The target is an XRE family transcriptional regulator from Macrococcus.

Target sequence: MTDKDIVQAIKWHRENKEIKSQDVAEMLGHIPSKYSKIERGEQVITGLELVKIAEYFGMTVEELVRVPSRKR

Starting antibody Fv, numbered sequentially along each chain: VH: QVQLQESGPGLVKPSETLSLTCTVSGSSLSSLDIHWVRQPPGKGLEGLGVIFESGKTKYNSALMSRVTISKDNSKSQVSLKMSSLTAADTAVYYCARSRHPRGMDVWGQGTTVTVSS VL: DIQMTQSPSSLSASLGDRVTISCSASQGISRHLNWYQQKPDGTVKLLIYYASKLQSGVPSRFSGSGSGTDYTLTISSLQPEDIATYYCQQGLRHPFTFGGGTKLEIK

Folding the sequences together gives this model.
């Protein structure tokens, strides 16, 4: 699992929940451009940011870092 | 800044279709998520559904067979249609803008709809 | 849909009292809990978002707390203008759902 895999999964869950990237940025205390770079893999996501995003999405970190399989 | 105004008929008959409009000003509708919320007399607030900036919708599961929310970005208007009206649909109807995680931070004044023969 | 249970349904208190209103969700909502004030004329405004964050322009006597399924709104010193009905609402999963409301009156 790479950093890109993780942020791609975050983006997938964010879009699936209809959450705007600017709202995640605000929650984290970032300007919108900083969060956009994190989601594109251009800046490193911290462990604290990952935990906060998981909580914000109502998910565990394990769930957040994986795109759901087609079958349950 | 962002302002919302509901409009529509005050009196409608049972079995007819309610048609309400929320007019948005002070921001582009294409960047907003807009909810419809109603309140029957003496009762609490009930969410009916949302239309996202993308145009996708989600509805209250108890009402989804009767409710349609749509929008016209060029007119800055969000529409609510509700079919098969009964007296239980008498309420004040509000539109509201939401932003995650801030909830519904801008509300219209509400418009009263009475369903009566 | 996530069910929201609010208590009490009505409350009477004296000016200057500390008032608390409870809200519980049928499943965990990870602090995606908002509080609204509806004045007697029907106007609705957001007070608290994300369980504990104060909306701009809202007096600091209002505060929120909680996690998981259980949340509270507190008014530290009740003022005459706080006569209203208060609603909690989960903001985690669409459709967003409201509690049944708490009608607050001043003795």
């Amino acid at each position: 699992m790479t950093d890109k895999d993780i942020v791609q999964a975050i983006k997938w869950h964010r879009e699936n929940k209809e959450i705007k990237s600017q709202d995640v940025a605000e929650m984290l205390g970032h300007i919108p451009s900083k969060y956009s770079k994190i989601e594109r893999g251009e800046q490193v996501i911290t462990g604290l940011e990952l935990v906060k995003i998981a909580e914000y999405f109502g998910m565990t970190v394990e769930e957040l870092v994986r795109v759901p399989s087609r079958k349950r | 800044q962002v302002q919302l105004q509901e409009s529509g008929p005050g009196l409608v008959k049972p079995s007819e279709t309610l048609s309400l409009t929320c007019t948005v000003s002070g921001s582009s509708l294409s960047s907003l998520d807009i909810h419809w919320v109603r309140q029957p007399p003496g009762k609490g607030l009930e969410g009916l559904g949302v239309i996202f900036e993308s145009g996708k919708t989600k509805y209250n599961s108890a009402l989804m067979s009767r409710v349609t929310i749509s929008k016209d970005n060029s007119k800055s208007q969000v529409s609510l249609k509700m079919s098969s009206l009964t007296a239980a649909d008498t309420a004040v109807y509000y539109c509201a803008r939401s932003r995650h995680p801030r909830g519904m931070d801008v509300w219209g004044q509400g418009t009263t709809v009475t369903v009566s023969s | 849909d996530i069910q929201m249970t609010q208590s009490p349904s009505s409350l009477s208190a004296s000016l200057g009292d500390r008032v608390t209103i409870s809200c519980s969700a049928s499943q965990g909502i990870s602090r995606h809990l908002n509080w609204y004030q509806q004045k007697p004329d029907g106007t609705v405004k957001l007070l608290i978002y994300y369980a504990s964050k104060l909306q701009s322009g809202v007096p600091s006597r209002f505060s929120g707390s909680g996690s998981g399924t259980d949340y509270t709104l507190t008014i530290s010193s009740l003022q005459p203008e706080d006569i209203a009905t208060y609603y909690c609402q989960q903001g985690l999963r669409h459709p967003f759902t409201f509690g049944g409301g708490t009608k607050l009156e001043i003795k």

Every structure and effect described here is a prediction, and none rests on a binding measurement.

## Candidate 1: heavy 100, light 92

Heavy p.His100Pro / light p.Leu92Phe gives a predicted loss against the starting design, our first template. Heavy His100 lies against target Ile19, Asp23 and Tyr56, hydrogen bonding to the last two through its backbone, while light Leu92 rests on target Gly58. Proline removes the imidazole and constrains the loop, which could disturb this arrangement, but the candidate has no reliable pose in which to check.

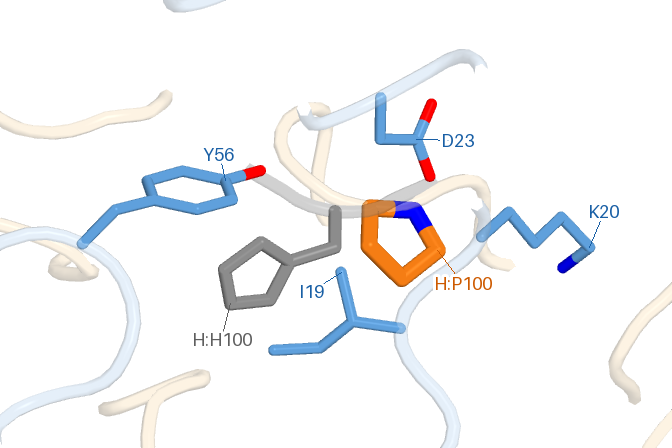
Heavy p.His100Pro near target Ile19, Lys20, Asp23 and Tyr56, with the old side chain gray, the new one orange and target residues blue. Dashes in these pictures mark polar contacts in a single prediction; the text follows the consensus of the predictions, so the two can differ.

## Candidate 2: heavy 54 and 99

With heavy p.Ser54Ile / p.Arg99Tyr, the prediction is a loss. In the template, heavy Ser54 just grazes target Glu18, and heavy Arg99 grazes target Asp23. Both replacements are more hydrophobic and may suit these acidic neighbors less well, though the modelled complex is too uncertain to show it.

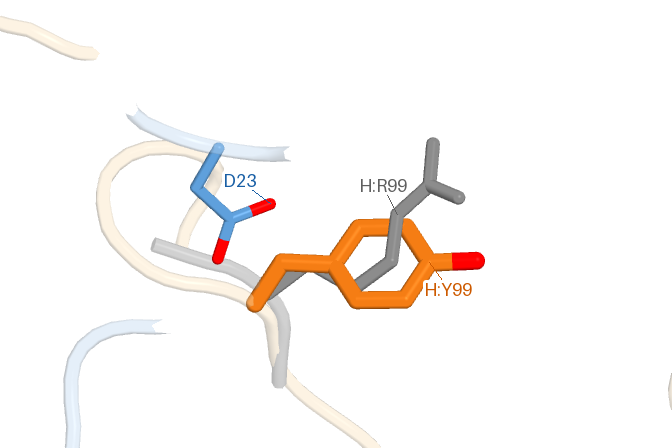
Heavy p.Arg99Tyr beside target Asp23.

## Candidate 3: heavy 101, light 30

A predicted loss follows from heavy p.Pro101Lys / light p.Ser30Leu. Heavy Pro101 sits against target Tyr56, and light Ser30 is at the fringe of target Glu55 and Gly58. Proline and aromatic rings pair well, so a flexible, charged lysine may be a poor substitute. Without a dependable pose, neither mutation can be singled out.

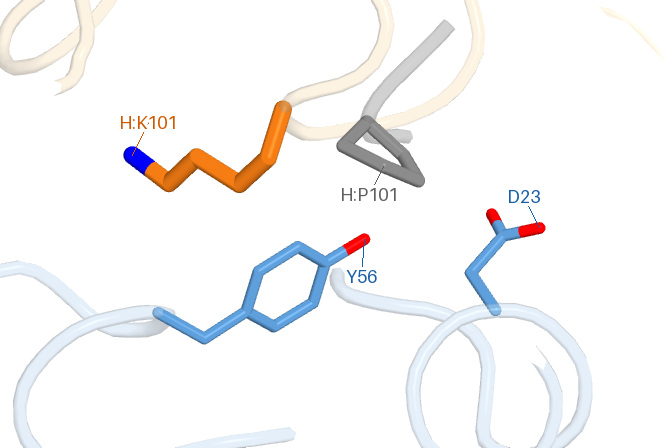
Heavy p.Pro101Lys with target Asp23 and Tyr56.

## Candidate 4: heavy 52 and 99

Heavy p.Phe52Tyr / p.Arg99Ser produces a large predicted gain and becomes the template. Heavy Tyr52 lies against target Glu18 as phenylalanine did, while heavy Ser99 gives up arginine's faint contact with target Asp23. Heavy Lys56 loses its salt bridge to Glu18, and heavy His100 its backbone hydrogen bond to target Tyr56. The tyrosine hydroxyl may suit these polar surroundings, but the contacts do not explain the gain.

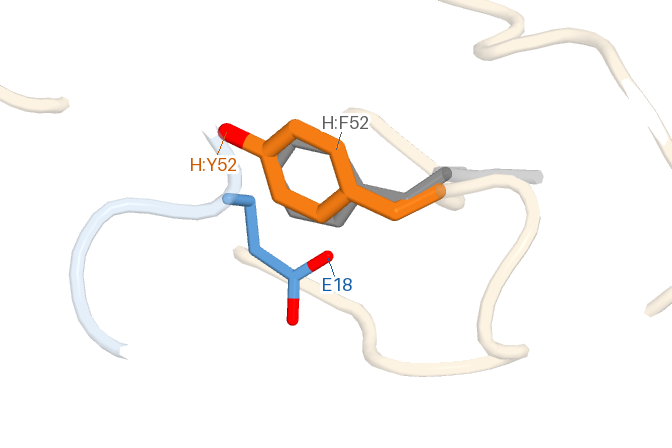
Heavy p.Phe52Tyr beside target Glu18.

## Candidate 5: light 30 and 92

For light p.Ser30Asn / p.Leu92Met, the result is a large predicted loss. Both original residues only brush the target near Gly58. Both replacements settle against that glycine, and light Asn30 adds a hydrogen bond to the backbone of target Glu55. Closer contact is evidently no guarantee of improvement, and the cause of the loss is unclear.

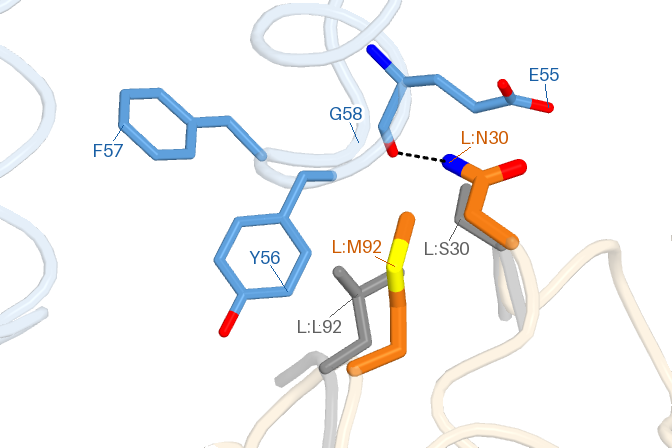
Light p.Ser30Asn / p.Leu92Met with target Glu55, Tyr56, Phe57 and Gly58.

## Candidate 6: heavy 33, light 92

Combining heavy p.Asp33Phe / light p.Leu92Asn brings a large predicted loss. Heavy Asp33 forms a salt bridge with target Lys20, whereas phenylalanine can only lean against Lys20 and Glu18. The antibody adopts a different pose, with the backbone of light Asn92 hydrogen bonding to target Asn16, away from leucine's place near Gly58. Losing the charge pair plausibly contributes.

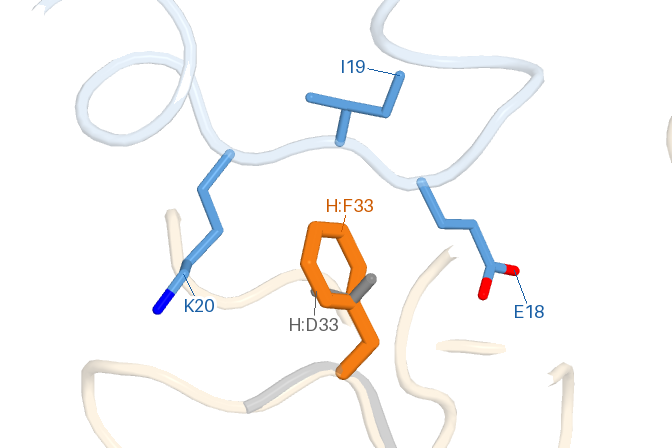
Heavy p.Asp33Phe with target Glu18, Ile19 and Lys20, the old binder superimposed on the new pose.

## Candidate 7: heavy 52 and 56, light 30

Heavy p.Tyr52Phe / heavy p.Lys56Arg / light p.Ser30Ile comes out as a large predicted loss. In the template, heavy Tyr52 and Lys56 both lie against target Glu18, and light Ser30 skims target Glu55 and Gly58. No trustworthy pose emerges. Removing the tyrosine hydroxyl is one possible cause, but the simultaneous mutations leave that unresolved.

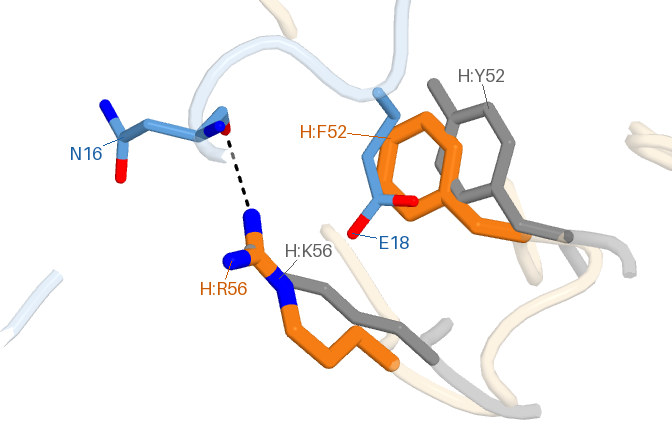
Heavy p.Lys56Arg / p.Tyr52Phe near target Asn16 and Glu18.

## Candidate 8: heavy 99, light 30 and 92

Heavy p.Ser99Arg / light p.Ser30Ile / light p.Leu92Asn yields a predicted gain and takes over as the template, keeping heavy Tyr52. The pose shifts, and the restored heavy Arg99 forms a salt bridge with target Asp23, where serine had no stable contact. Light Ile30 fits against target Glu55, Gly58 and Met59, while light Asn92, like leucine, stays peripheral, near target Lys17 and Gly58.

Heavy His100 also gains a hydrogen bond to the backbone of target Tyr56, although light Tyr50 leaves that residue. The charge pair and the fuller nonpolar contact are both reasonable explanations. Since light Ile30 and Asn92 each appeared in an earlier loss, context seems to matter.

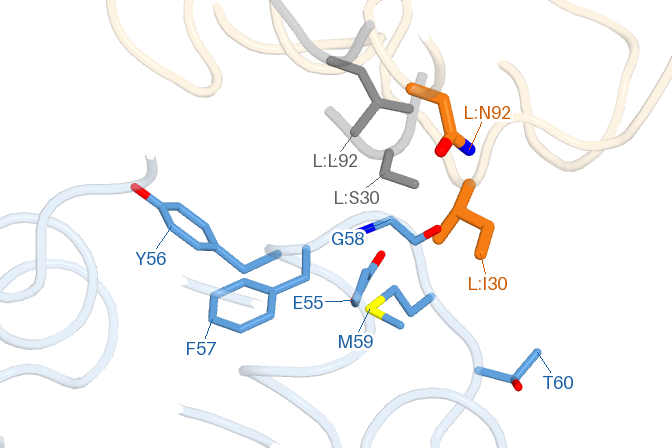
Light p.Ser30Ile / p.Leu92Asn along target Glu55 to Thr60.

## Candidate 9: heavy 52 and 53, light 93

The prediction for heavy p.Tyr52Trp / heavy p.Glu53Asp / light p.Arg93Lys is a large loss. Tryptophan keeps the contact with target Glu18. Heavy Asp53 adds a salt bridge to target Lys20, which glutamate merely lay against, but also puts negative charge near Glu18. Light Lys93 fails to maintain arginine's salt bridge with target Glu63. Repulsion and the missing bridge may outweigh the new pairing, so even charge-preserving mutations deserve caution.

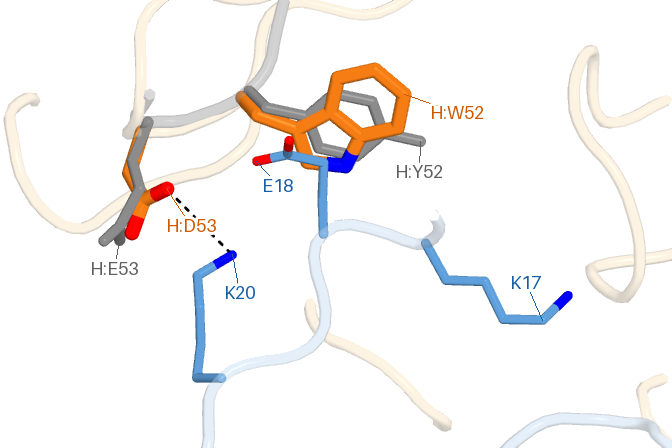
Heavy p.Glu53Asp / p.Tyr52Trp with target Lys17, Glu18 and Lys20.

## Candidate 10: light 30 and 92

Light p.Ile30Ser / p.Asn92Leu restores the starting light chain and gives a large predicted loss. Serine only grazes target Gly58, abandoning isoleucine's contacts with Glu55 and Met59, and light Leu92 remains marginal. Heavy Arg102 picks up a salt bridge to target Glu26, while heavy Lys56 leaves target Glu18. Because heavy Arg99 is retained, this shows that the light-chain pair matters, with the contacts pointing more to Ile30.

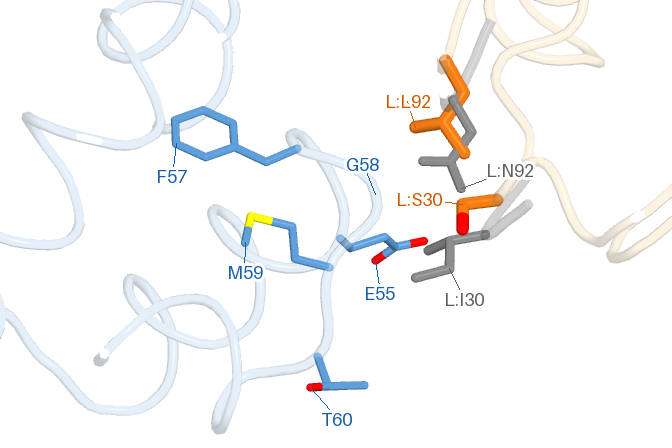
Light p.Ile30Ser / p.Asn92Leu near target Glu55, Phe57, Gly58, Met59 and Thr60.

## Candidate 11: heavy 99, light 30 and 50

A large predicted loss accompanies heavy p.Arg99Tyr / light p.Ile30Ser / light p.Tyr50His. Tyrosine cannot reproduce heavy Arg99's salt bridge to target Asp23, and the light-chain mutations shrink both Ile30 and Tyr50, which lie against target Glu55. Weakening separate patches together may be the problem, but the new pose is too uncertain to interpret.

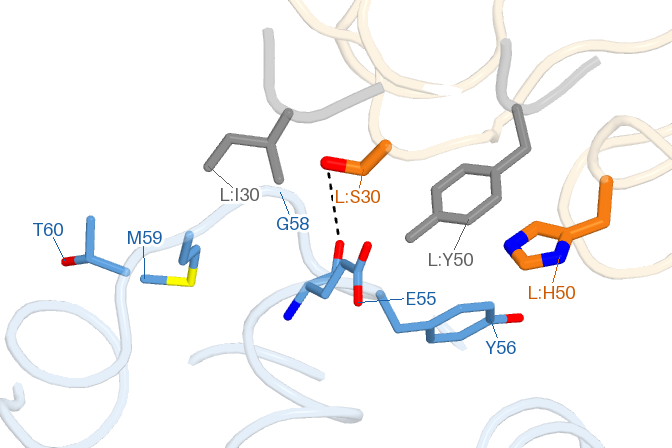
Light p.Ile30Ser / p.Tyr50His with target Glu55, Tyr56, Gly58, Met59 and Thr60.

## Candidate 12: heavy 52 and 99

Heavy p.Tyr52Lys / p.Arg99Ala leads to a large predicted loss. Neither new residue holds a contact, so the ring against target Glu18 and the bridge to target Asp23 both go. Heavy Asp33 and Glu53 also let go of target Lys20, heavy Lys56 leaves Glu18, and Glu53 ends up near Glu18's like charge. Lysine might seem a natural partner for glutamate, but the ring may be what keeps this region seated.

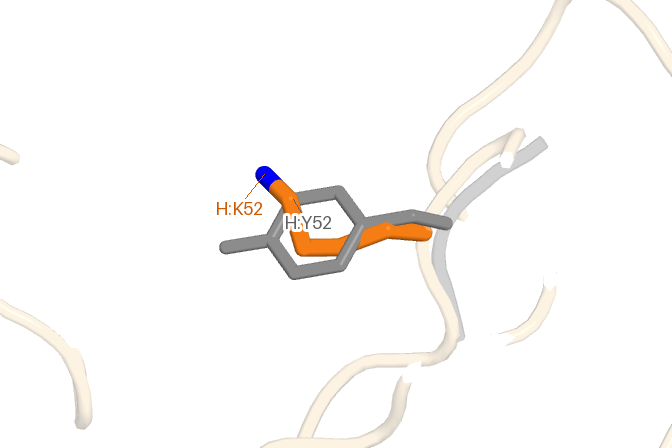
Heavy p.Tyr52Lys, with the old binder superimposed on the new pose and no target residue near enough to draw.

## Candidate 13: light 32 and 93

With light p.His32Val / p.Arg93Asn comes a large predicted loss. Light His32 rests against target Tyr56 and hydrogen bonds to its backbone, while light Arg93 pairs with target Glu63. Valine's side chain cannot hydrogen bond and asparagine has no charge, so both polar interactions are presumably forfeited, though no reliable pose confirms this.

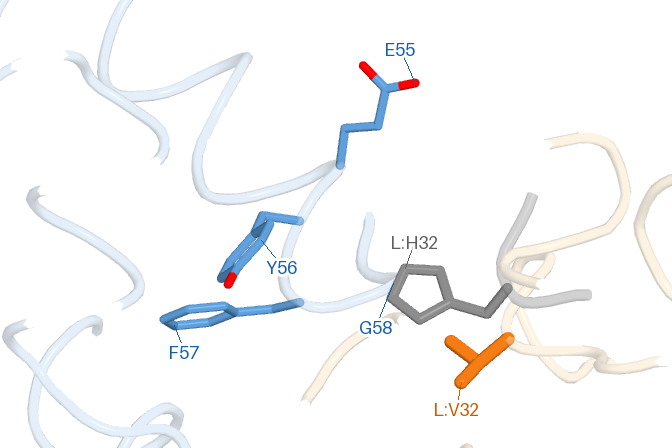
Light p.His32Val beside target Glu55, Tyr56, Phe57 and Gly58.

## Candidate 14: heavy 54 and 100, light 92

Heavy p.Ser54Thr / heavy p.His100Gln / light p.Asn92Phe results in a large predicted loss. In this template, heavy Ser54 hydrogen bonds to target Glu18, and heavy His100 nestles against target Ile19 and Tyr56, hydrogen bonding with the latter. Glutamine stays polar but lacks the flat ring, while the other mutations add bulk, including at the lightly engaged light position 92. The placement is uncertain, so any of these could be responsible.

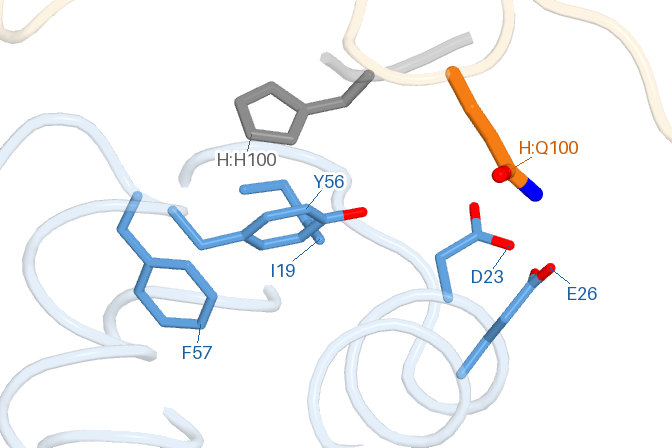
Heavy p.His100Gln, superimposed on the template's pose, among target Ile19, Asp23, Glu26, Tyr56 and Phe57.

## Candidate 15: light 30 and 50

Light p.Ile30Asp / p.Tyr50Trp registers a large predicted loss. Aspartate keeps target Gly58 but loses Glu55 and Met59, and its charge probably suits this acidic neighborhood poorly. Light Trp50 retains tyrosine's contact with Glu55 and reaches target Tyr56, while light His32 no longer lies against Tyr56. The larger ring may be displacing a useful neighbor.

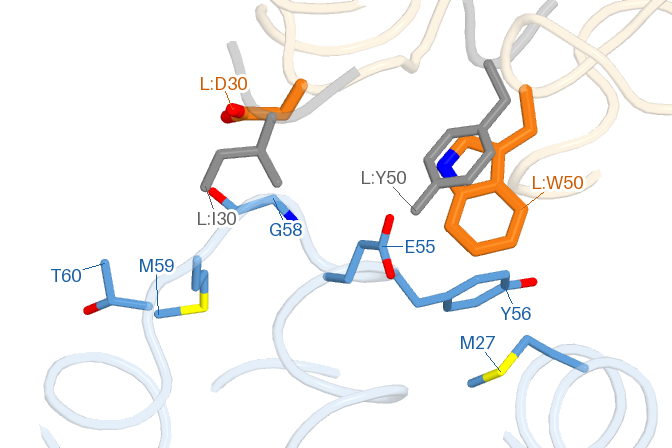
Light p.Ile30Asp / p.Tyr50Trp with target Met27, Glu55, Tyr56, Gly58, Met59 and Thr60.

## Candidate 16: light 30, 50 and 92

The outcome of light p.Ile30Gln / p.Tyr50Asp / p.Asn92Asp is a large predicted loss. Light Ile30 and Tyr50, both against target Glu55, give way to polar side chains, and negative charge is added at positions 50 and 92. Repulsion from the target's glutamates and poorer nonpolar contact are plausible, but there is no firm pose to inspect.

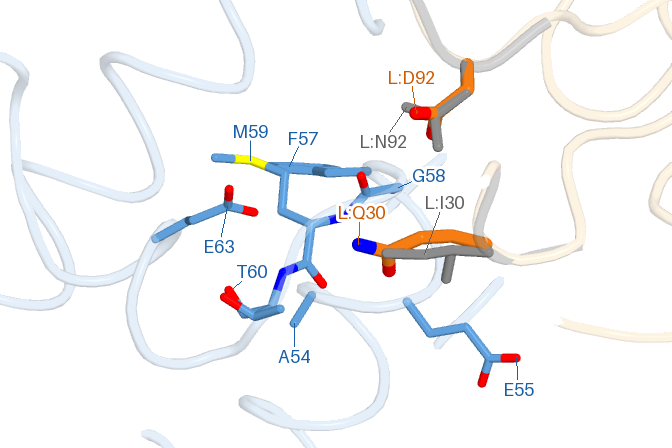
Light p.Ile30Gln / p.Asn92Asp, superimposed on the template's pose, near target Glu55, Gly58, Met59 and Glu63.

## Candidate 17: heavy 56, light 50

Heavy p.Lys56Arg / light p.Tyr50Phe delivers a predicted gain and becomes the template. Where heavy Lys56 simply lay against target Glu18, arginine adds a salt bridge to it and hydrogen bonds to the backbone of target Glu15 and Asn16. Its broad guanidinium group is well suited to engaging several oxygens at once. Light Phe50 keeps the contact with target Glu55, suggesting that the hydroxyl is dispensable. The contacts favor arginine as the explanation, although it is never tested alone and was part of candidate 7's loss on another background.

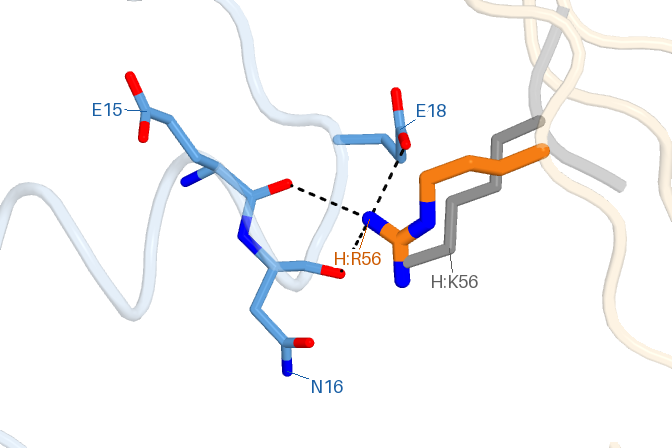
Heavy p.Lys56Arg with target Glu15, Asn16 and Glu18.

## The resulting design

Candidate 17 is the best overall, a large predicted gain over the start with a confidently modelled interface. It carries heavy p.Phe52Tyr / p.Lys56Arg and light p.Ser30Ile / p.Tyr50Phe / p.Leu92Asn, with heavy position 99 back at arginine.

Final sequence: VH: QVQLQESGPGLVKPSETLSLTCTVSGSSLSSLDIHWVRQPPGKGLEGLGVIYESGRTKYNSALMSRVTISKDNSKSQVSLKMSSLTAADTAVYYCARSRHPRGMDVWGQGTTVTVSS VL: DIQMTQSPSSLSASLGDRVTISCSASQGIIRHLNWYQQKPDGTVKLLIYFASKLQSGVPSRFSGSGSGTDYTLTISSLQPEDIATYYCQQGNRHPFTFGGGTKLEIK

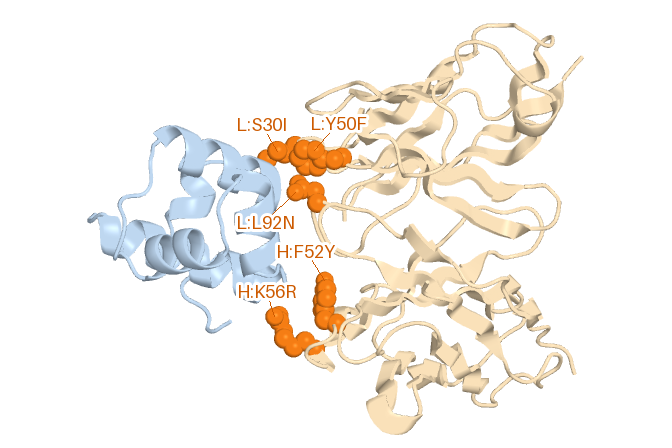
The whole final complex, with the target pale blue, the binder pale orange and side chains that differ from the start as orange spheres.

## What this target wants

The predictions favor arginines facing the target's acidic residues: heavy Arg56 at Glu18, heavy Arg99 at Asp23 and light Arg93 at Glu63. Support for Arg99 depends on context, since serine there was part of a large predicted gain. Around target Glu18, they also favor a tyrosine at heavy 52 and a small hydrogen-bonding serine at heavy 54, with heavy Glu53 lying against target Lys20.

Target Tyr56 is best served by the existing rings of heavy His100, heavy Pro101 and light His32, with the histidines also bonding to its backbone. Next to it, the favored side chains are nonpolar: isoleucine at light 30 against target Glu55, Gly58 and Met59, and phenylalanine at light 50 against Glu55. Light Asn92 travels with Ile30 but has no clear role of its own.

The predictions discourage negative charge near target Glu18 or Glu55, small or polar replacements for light Ile30, tryptophan at heavy 52 or light 50, and replacing the rings around Tyr56. Because every candidate combines mutations, these preferences are firmer for the combinations than for any single residue.